# Nanobody substitutions against a grass isochorismatase-like protein

A loop leucine, lying between a glycine-aspartate stretch and a helix, marks the binding site on this target, an isochorismatase-like domain-containing protein from Poaceae. All structures and binding effects described here are computed rather than measured.

Target sequence: MAPPATTTTYTRYETRRRDPDPGKAALLVIDVQGHFASLAAPIMPAIASTVALCRGAGMPVVYTRHVDPPDAPRRARPLREWWPGDRIDAGTAAAELLPGAGRADGDLVVEKCTYSAFAGTGLEEALRGLGAEEVVVAGVMTNLCCETTARDAFVRGFRVFFSADATATASRDLHEATLANMAYGFAYIVDCERLEAALGKAAK

Starting nanobody (VHH): EVQLVESGGGLVQPGRSLTLSCAASGFIVRSYHVGWYRQAPGKQRELVAAIFGVLIEYADSVKGRFTISRDNAKNSIYLQMNSLRPEDTALYYCAARNLRTGETYWGQGTQVTVSS

Predicted starting complex, target first:
């Protein structure tokens, strides 16, 4: 498996420039779990930096956790068919958030069983309750849960920021295809350096 | 003035049930991340159950046995504890956090002891 394209590529995808508003933004950390440990390991420093920057600026940090229930609901059927041997079961180490993901006590955790963290969950209501109008997306996998959640956030009316260095997937080609598509019509692409520049003054 | 007042703790036999209550004043529980934490002797405080909007989180050790609920009209949260085990023995705290500011308020704690 090729390592993800994790180095300083955001500028290639900076089709538009905008700073997240920390008073209106929330960070989504997607599925950084034991099941994905080897995929997440190379980008864990970028995930941790992104969490620290966003939290330091006063942004709520929301984690998602993928768990496959024993009796899958209709919305999860295509995923179970596509990945039949690749289940994440509740109560297992595979389901646990990785310690390096930076979750603090009280950070919301949303359980999901398909790609979109919005589908069949309370995520939208929770974001509205936090006063969020913008989301920053980090985590795994770039082209699956991250992309689907980002596109879903967009169509639900959230402004979307998508991390180039705090997301990862199985190949560079898949990663960059997502970045290109997100940059074209859905999201402001960012990386840790860009976020530090945008949020560093608010972080005190 | 923000206050959280816990009640409902006590000594119970294994397999029995208890309901913990937390009455809040000085803020509206609907707008806060509210929950129950516990601390057993010699252990770190751990989350038991929390609610924010429609989102509910349970510790894996209590899933299926404990139920958190919120009564917005009474500005209160509850923890229904069924099938209690000796391992559930702890000081139980109610807590409320403003997720926008990070400001956290704690109750005084109520003791739950599960013993023969």
């Amino acid at each position: 498996m090729a390592p993800p394209a994790t180095t300083t590529t955001y500028t290639r995808y900076e089709t538009r420039r905008r700073d997240p508003d920390p008073g209106k933004a929330a960070l989504l950390v997607i599925d950084v779990q034991g099941h994905f440990a080897s995929l997440a390991a190379p980008i864990m420093p970028a995930i941790a930096s992104t969490v620290a920057l966003c939290r330091g600026a006063g942004m709520p940090v929301v984690y998602t956790r993928h768990v496959d229930p024993p009796d899958a609901p209709r919305r999860a059927r295509p995923l179970r068919e596509w990945w039949p041997g690749d289940r994440i079961d509740a109560g297992t180490a595979a389901a646990e958030l990785l310690p390096g993901a930076g979750r603090a006590d009280g950070d919301l955790v949303v359980e999901k069983c398909t790609y979109s963290a919005f589908a069949g969950t309370g995520l939208e209501e929770a974001l509205r309750g936090l006063g969020a109008e913008e989301v920053v997306v980090a985590g795994v996998m770039t082209n699956l849960c991250c992309e689907t959640t980002a596109r879903d956030a967009f169509v639900r009316g959230f402004r979307v920021f998508f991390s180039a260095d705090a997301t990862a997937t199985a190949s560079r080609d898949l990663h960059e295809a997502t970045l290109a598509n997100m940059a074209y019509g859905f999201a402001y692409i960012v990386d840790c350096e860009r976020l530090e520049a945008a949020l560093g003054k608010a972080a005190k | 003035e923000v206050q959280l007042v816990e009640s409902g703790g006590g000594l119970v036999q294994p397999g029995r049930s208890l309901t913990l209550s937390c009455a809040a004043s000085g803020f509206i529980v609907r707008s806060y991340h509210v929950g129950w934490y516990r601390q057993a002797p010699g252990k770190q405080r751990e989350l038991v159950a929390a609610i924010f909007g429609v989102l509910i989180e349970y510790a894996d050790s209590v899933k299926g046995r404990f139920t958190i609920s919120r009564d917005n009209a009474k500005n209160s949260i509850y923890l229904q504890m069924n099938s209690l085990r000796p391992e559930d023995t702890a000081l139980y705290y109610c807590a409320a956090r403003n997720l926008r500011t990070g400001e956290t308020y704690w109750g005084q704690g109520t003791q739950v002891t599960v013993s023969s």

Numbering is sequential along each chain and follows no antibody scheme. Each step makes one substitution in the current lead, the best design so far.

## CDR2 and CDR3 along the target helix

Step 1. If phenylalanine 52 is changed to asparagine, the binder is predicted to bind less well. In the starting design, this CDR2 ring rests against target Leu108, Ala126, Gly129 and Leu130. The variant has no reliable pose, but a small polar amide is probably a poor cover for this nonpolar patch.

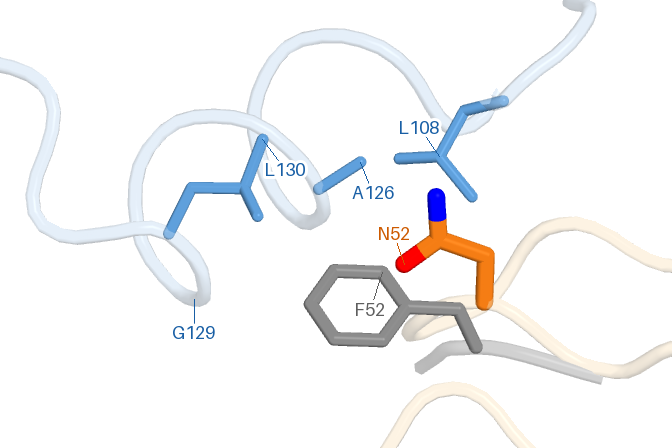
Phenylalanine 52 (gray) to asparagine (orange), overlaid on the earlier pose, with target Leu108, Ala126, Gly129 and Leu130 (blue). These views use one predicted model apiece and draw its polar contacts as dashes; the description keeps to bonds found in a majority of the models.

Step 2. Phenylalanine 52 to valine is expected to bind more loosely than the current lead. The complex cannot be modelled with confidence. Valine is nonpolar but much shorter, which suggests that spanning target Leu108 and the helix takes reach as well as hydrophobicity.

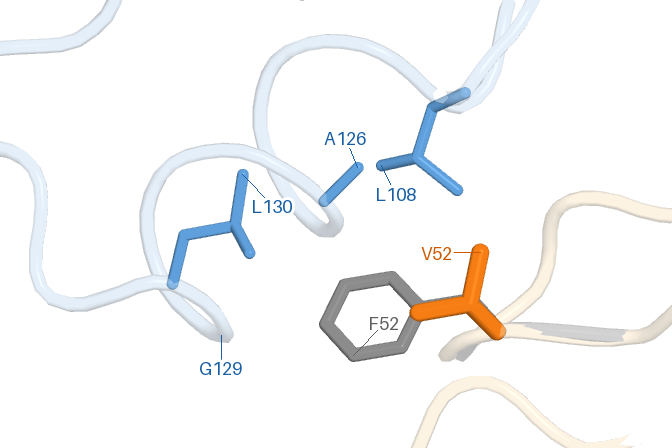
Phenylalanine 52 to valine, overlaid on the earlier pose, with target Leu108, Ala126, Gly129 and Leu130.

Step 3. In this binder, leucine 99 to phenylalanine reduces predicted binding. The CDR3 leucine touches target Leu108 and Leu130, sharing both with binder Phe52. A larger, rigid ring may fit that space poorly, although the variant's placement is too uncertain to show this.

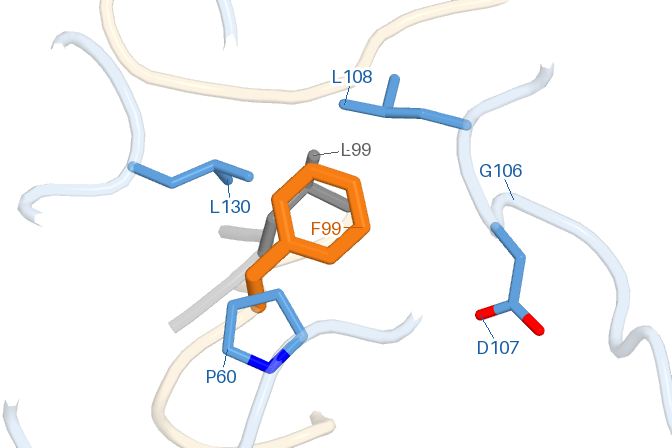
Leucine 99 to phenylalanine, with target Pro60, Gly106, Asp107, Leu108 and Leu130.

Step 4. Introduced into the current lead, phenylalanine 52 to histidine produces a computed loss in binding. No dependable pose emerges. Histidine keeps a flat ring, but a smaller and more polar one, which presumably suits target Leu108 and Leu130 less well.

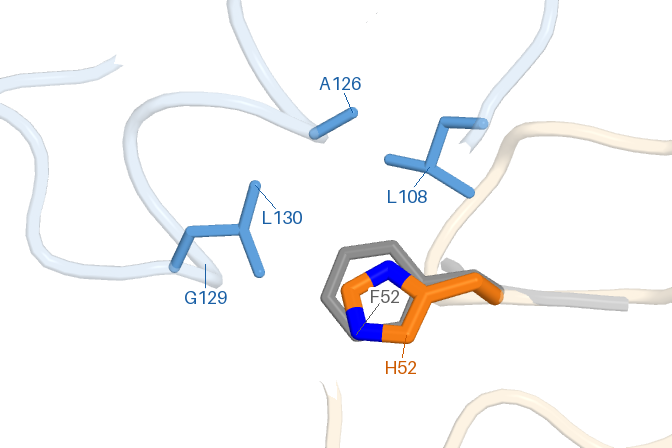
Phenylalanine 52 to histidine, with target Leu108, Ala126, Gly129 and Leu130.

Step 5. Swapping arginine 100 to tyrosine is predicted to leave a weaker binder. The CDR3 arginine hydrogen-bonds to the backbone of target Leu130. Tyrosine's contacts remain unresolved, but its stiff ring may be unable to position a donor as the long, flexible arginine does.

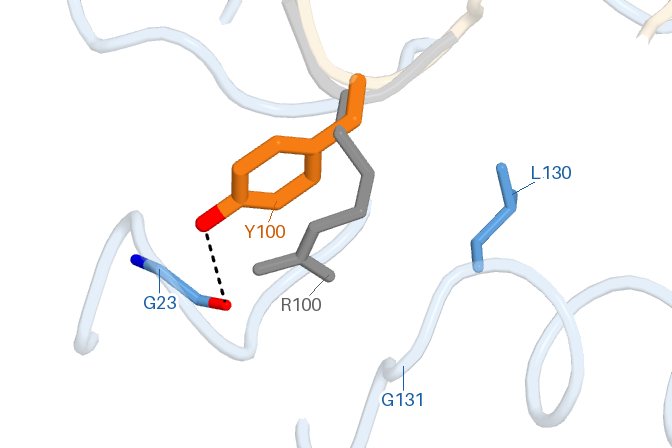
Arginine 100 to tyrosine, with target Gly23, Leu130 and Gly131.

Step 6. If leucine 55 is changed to asparagine, modelled binding worsens. This CDR2 leucine lies against target Val110, Gly122 and Ala126, where a strand meets the helix. The variant cannot be placed reliably, and burying an amide on this surface is probably costly. The starting design remains the current lead.

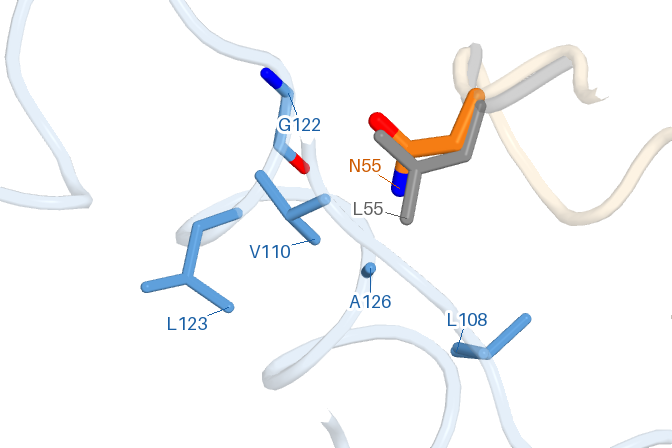
Leucine 55 to asparagine, overlaid on the earlier pose, with target Leu108, Val110, Gly122 and Ala126.

## Around the target's Gly106 and Leu108

Step 7. Histidine 33 to asparagine is expected to bind more tightly than the current lead. The CDR1 histidine only rests against target Gly106, whereas asparagine hydrogen-bonds to its backbone and touches target Leu108. Glycine leaves the main chain accessible, which likely suits a compact amide.

Nearby, binder Tyr37 also bonds to the Gly106 backbone, and binder Arg97 gains a salt bridge with target Asp107 while approaching the like charge of target Arg55. Binder Phe52 loses contact with target Gly129. Asn33 is carried forward.

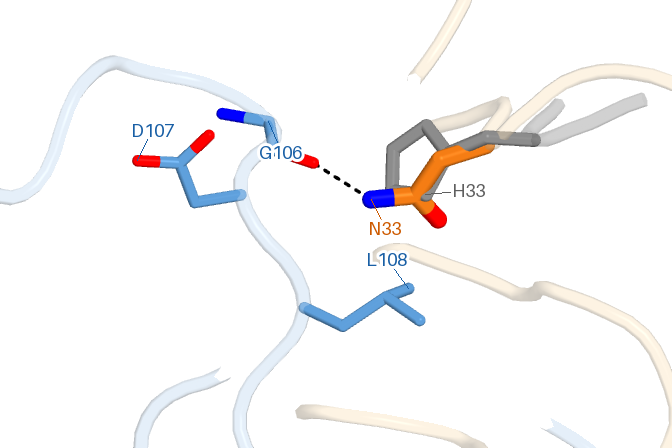
Histidine 33 to asparagine, with target Gly106, Asp107 and Leu108.

Step 8. In this binder, phenylalanine 52 to serine sharply reduces predicted binding. The lead's ring covers target Leu108, Ala126 and Leu130, while the variant yields no trustworthy pose. Serine gives up both bulk and hydrophobicity, probably leaving the patch uncovered.

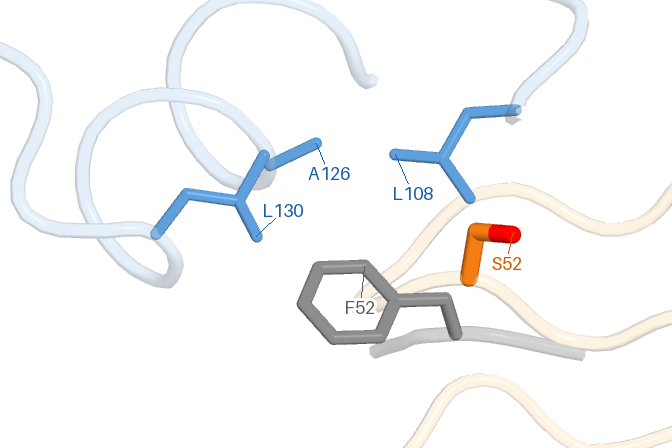
Phenylalanine 52 to serine, overlaid on the earlier pose, with target Leu108, Ala126 and Leu130.

Step 9. Introduced into the current lead, arginine 97 to tyrosine produces a computed gain in binding. The CDR3 arginine bonds to the backbone of target Asp105, touches Gly106 and pairs with Asp107, but sits near target Arg55. Tyrosine simply lies against Asp105 and Gly106.

Binder Arg100 gains a bond to the backbone of target Gly58, while binder Tyr37 loses its contacts with target Asp105 and Gly106. A flat ring on the loop, together with relief of charge repulsion, may outweigh the lost polar bonds. Tyr97 joins the lead.

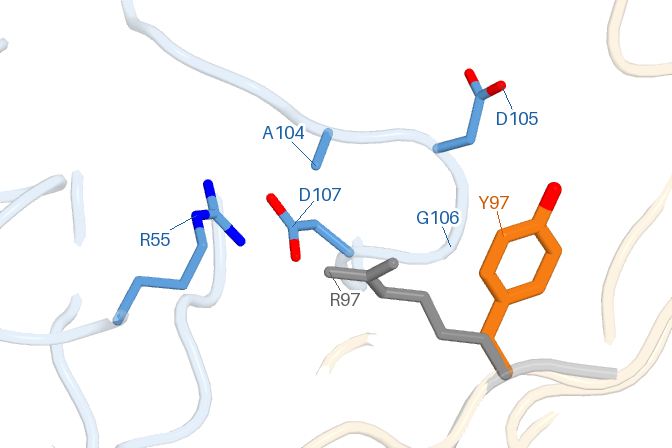
Arginine 97 to tyrosine, with target Arg55, Asp105, Gly106 and Asp107.

Step 10. Swapping tyrosine 97 to leucine is predicted to weaken binding. Leucine still touches target Gly106 but no longer reaches Asp105. Binder Tyr37 regains its bond to target Gly106, and binder Arg100 loses its bond to target Gly58. Being uncharged is apparently not enough here, and the ring's breadth probably matters.

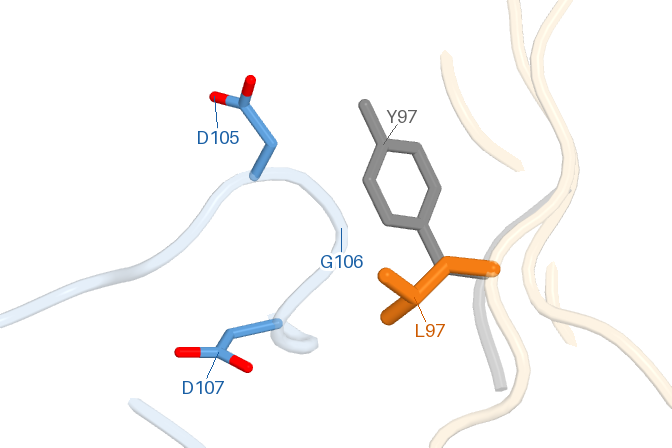
Tyrosine 97 to leucine, with target Asp105, Gly106 and Asp107.

Step 11. If glutamate 57 is changed to glutamine, the binder is predicted to bind better. This CDR2 position keeps its contact with target Val109 but gives up a salt bridge with target Arg103. Elsewhere, binder Tyr97 gains a hydrogen bond to target Arg55.

The local contacts do not explain the gain. One possibility is that a neutral amide costs less than a carboxylate to withdraw from water beside a valine. Gln57 is kept.

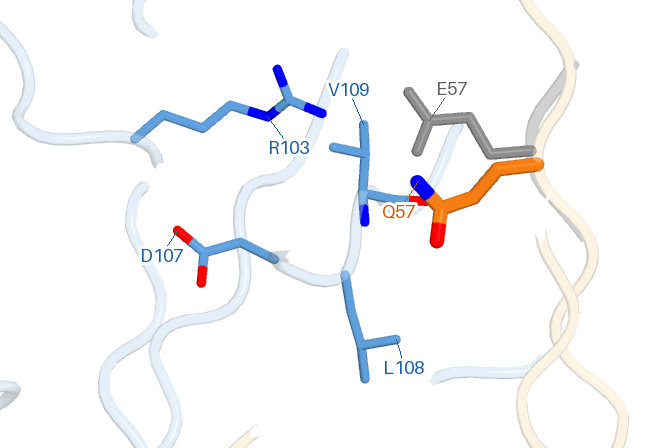
Glutamate 57 to glutamine, with target Arg103, Asp107, Leu108 and Val109.

Step 12. Asparagine 33 to isoleucine is expected to bind far more loosely than the current lead. Isoleucine touches target Gly106 and Leu108, but its side chain cannot hydrogen-bond to the backbone. Binder Tyr97 trades its contacts with target Arg55, Ala104 and Asp107 for packing and a backbone bond at Asp105. Although binder Tyr37 picks up a bond to Gly106, that seemingly cannot make up for the missing amide and the rearranged tyrosine contacts.

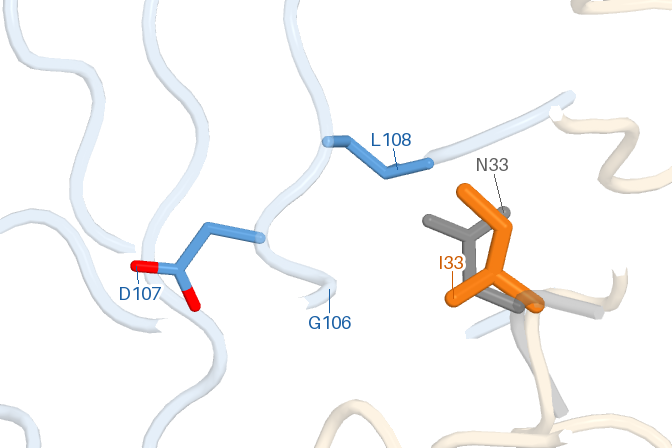
Asparagine 33 to isoleucine, with target Gly106, Asp107 and Leu108.

## The nonpolar patch and its neighbouring loop

Step 13. In this binder, phenylalanine 52 to glycine greatly reduces predicted binding. No side chain remains to meet target Leu108, Ala126 and Leu130, and the binder's position becomes uncertain. The lost packing is the likely cause, and glycine may also make CDR2 more flexible.

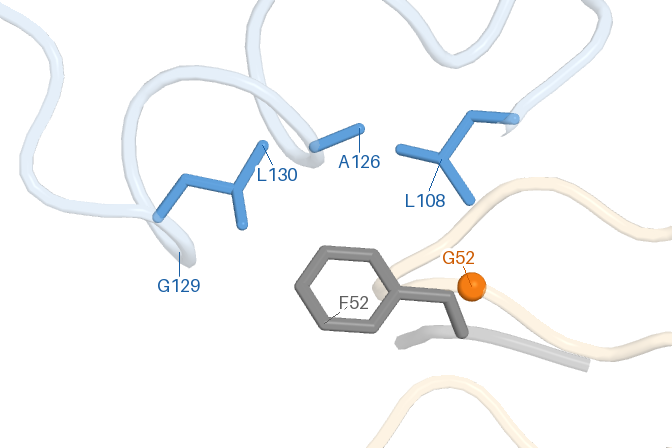
Phenylalanine 52 to glycine, overlaid on the earlier pose, with target Leu108, Ala126, Gly129 and Leu130.

Step 14. Introduced into the current lead, leucine 55 to phenylalanine produces a large computed loss in binding. Leucine here touches target Leu108, Val110 and Ala126. The ring keeps the latter two and reaches Gly122 and Leu123, but leaves Leu108.

Binder Gln57 also loses target Val109, and the binder's framework Asp60 loses its contact with target Ala90 and its bond to the Gly91 backbone. The extra bulk may be pushing this side of the interface apart.

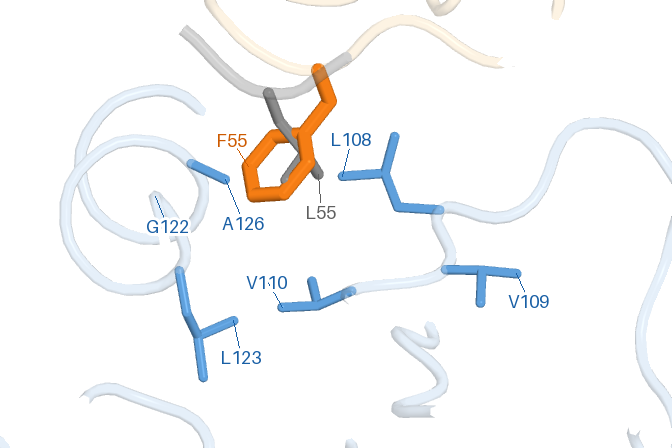
Leucine 55 to phenylalanine, with target Leu108, Val110, Gly122, Leu123 and Ala126.

Step 15. Swapping tyrosine 97 to phenylalanine is predicted to leave an about equally good binder. Tyrosine hydrogen-bonds to target Arg55 and Asp107 and touches Ala104 and Gly106, whereas phenylalanine lies against Asp105 and Gly106. Binder Arg100 loses its bond to target Gly58, and binder Asp60 is no longer near the like charge of target Glu111. The ring appears to matter more than its hydroxyl. The lead retains Tyr97.

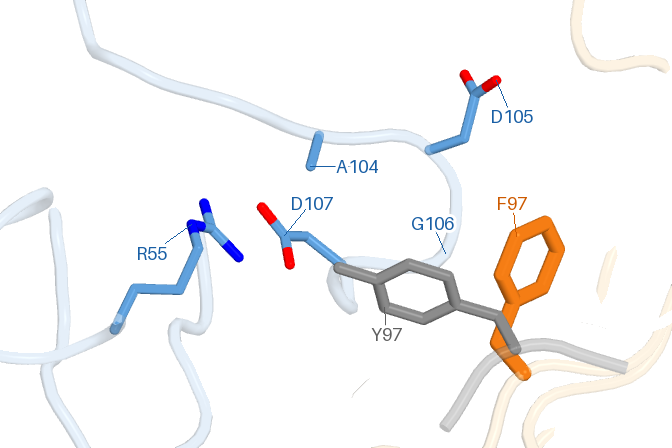
Tyrosine 97 to phenylalanine, with target Arg55, Ala104, Asp105, Gly106 and Asp107.

Step 16. If leucine 55 is changed to valine, modelled binding stays about the same. Valine keeps target Leu108 and Val110 and exchanges Ala126 for Gly122. Binder Asn33 loses contact with target Leu108, and binder Arg100 loses a bond to the backbone of target Pro22. A smaller branched hydrocarbon seems sufficient here, but it brings no predicted advantage, and Leu55 stays.

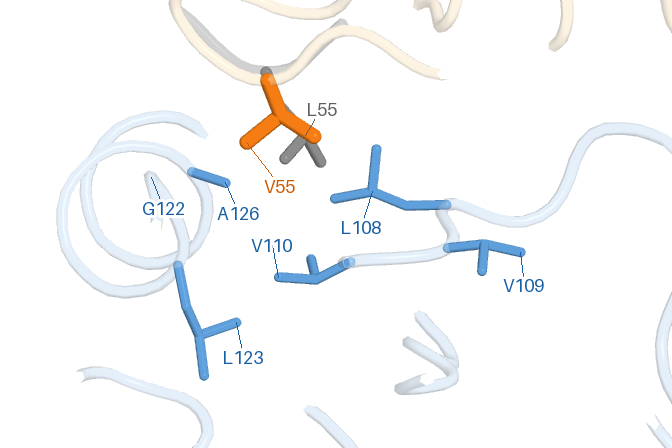
Leucine 55 to valine, with target Leu108, Val110, Gly122 and Ala126.

## The whole interface

The best design in the series is the lead from step 11, which combines histidine 33 to asparagine, glutamate 57 to glutamine and arginine 97 to tyrosine. It is predicted to bind far better than the start, and its interface is modelled with confidence.

Final sequence: EVQLVESGGGLVQPGRSLTLSCAASGFIVRSYNVGWYRQAPGKQRELVAAIFGVLIQYADSVKGRFTISRDNAKNSIYLQMNSLRPEDTALYYCAAYNLRTGETYWGQGTQVTVSS

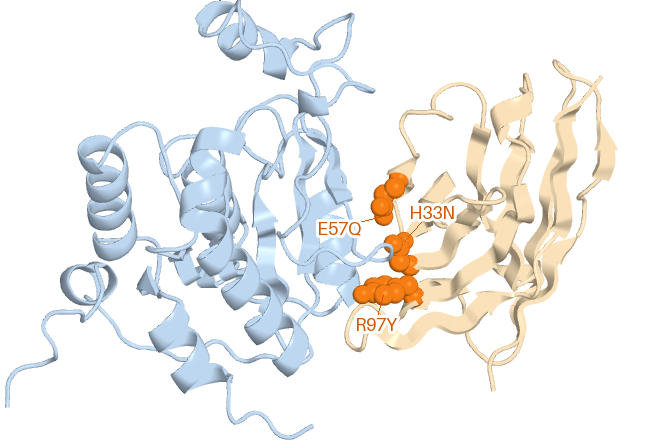
The final complex, with the target pale blue, the binder pale orange, and the side chains of binder Asn33, Gln57 and Tyr97 as orange spheres.

The predictions favor closely fitted nonpolar side chains over target Leu108, Val110, Ala126 and Leu130. On the binder, that means phenylalanine at 52, leucine at 99, and leucine or valine at 55.

Around that patch, they favor asparagine at binder position 33 to bond with the target backbone, an aromatic ring at 97 to lie on target Gly106, and glutamine over glutamate at 57. They also favor keeping binder Arg100, which in the final model bonds to the backbones of target Pro22, Gly23, Gly58 and Leu130. The binder's framework Asp60 and Lys63 form salt bridges with target Arg65 and Glu111 respectively, though no step tests them.

The models argue against smaller or more polar residues at binder position 52, phenylalanine at 55 or 99, asparagine at 55, isoleucine at 33, leucine or arginine at 97, and tyrosine at 100.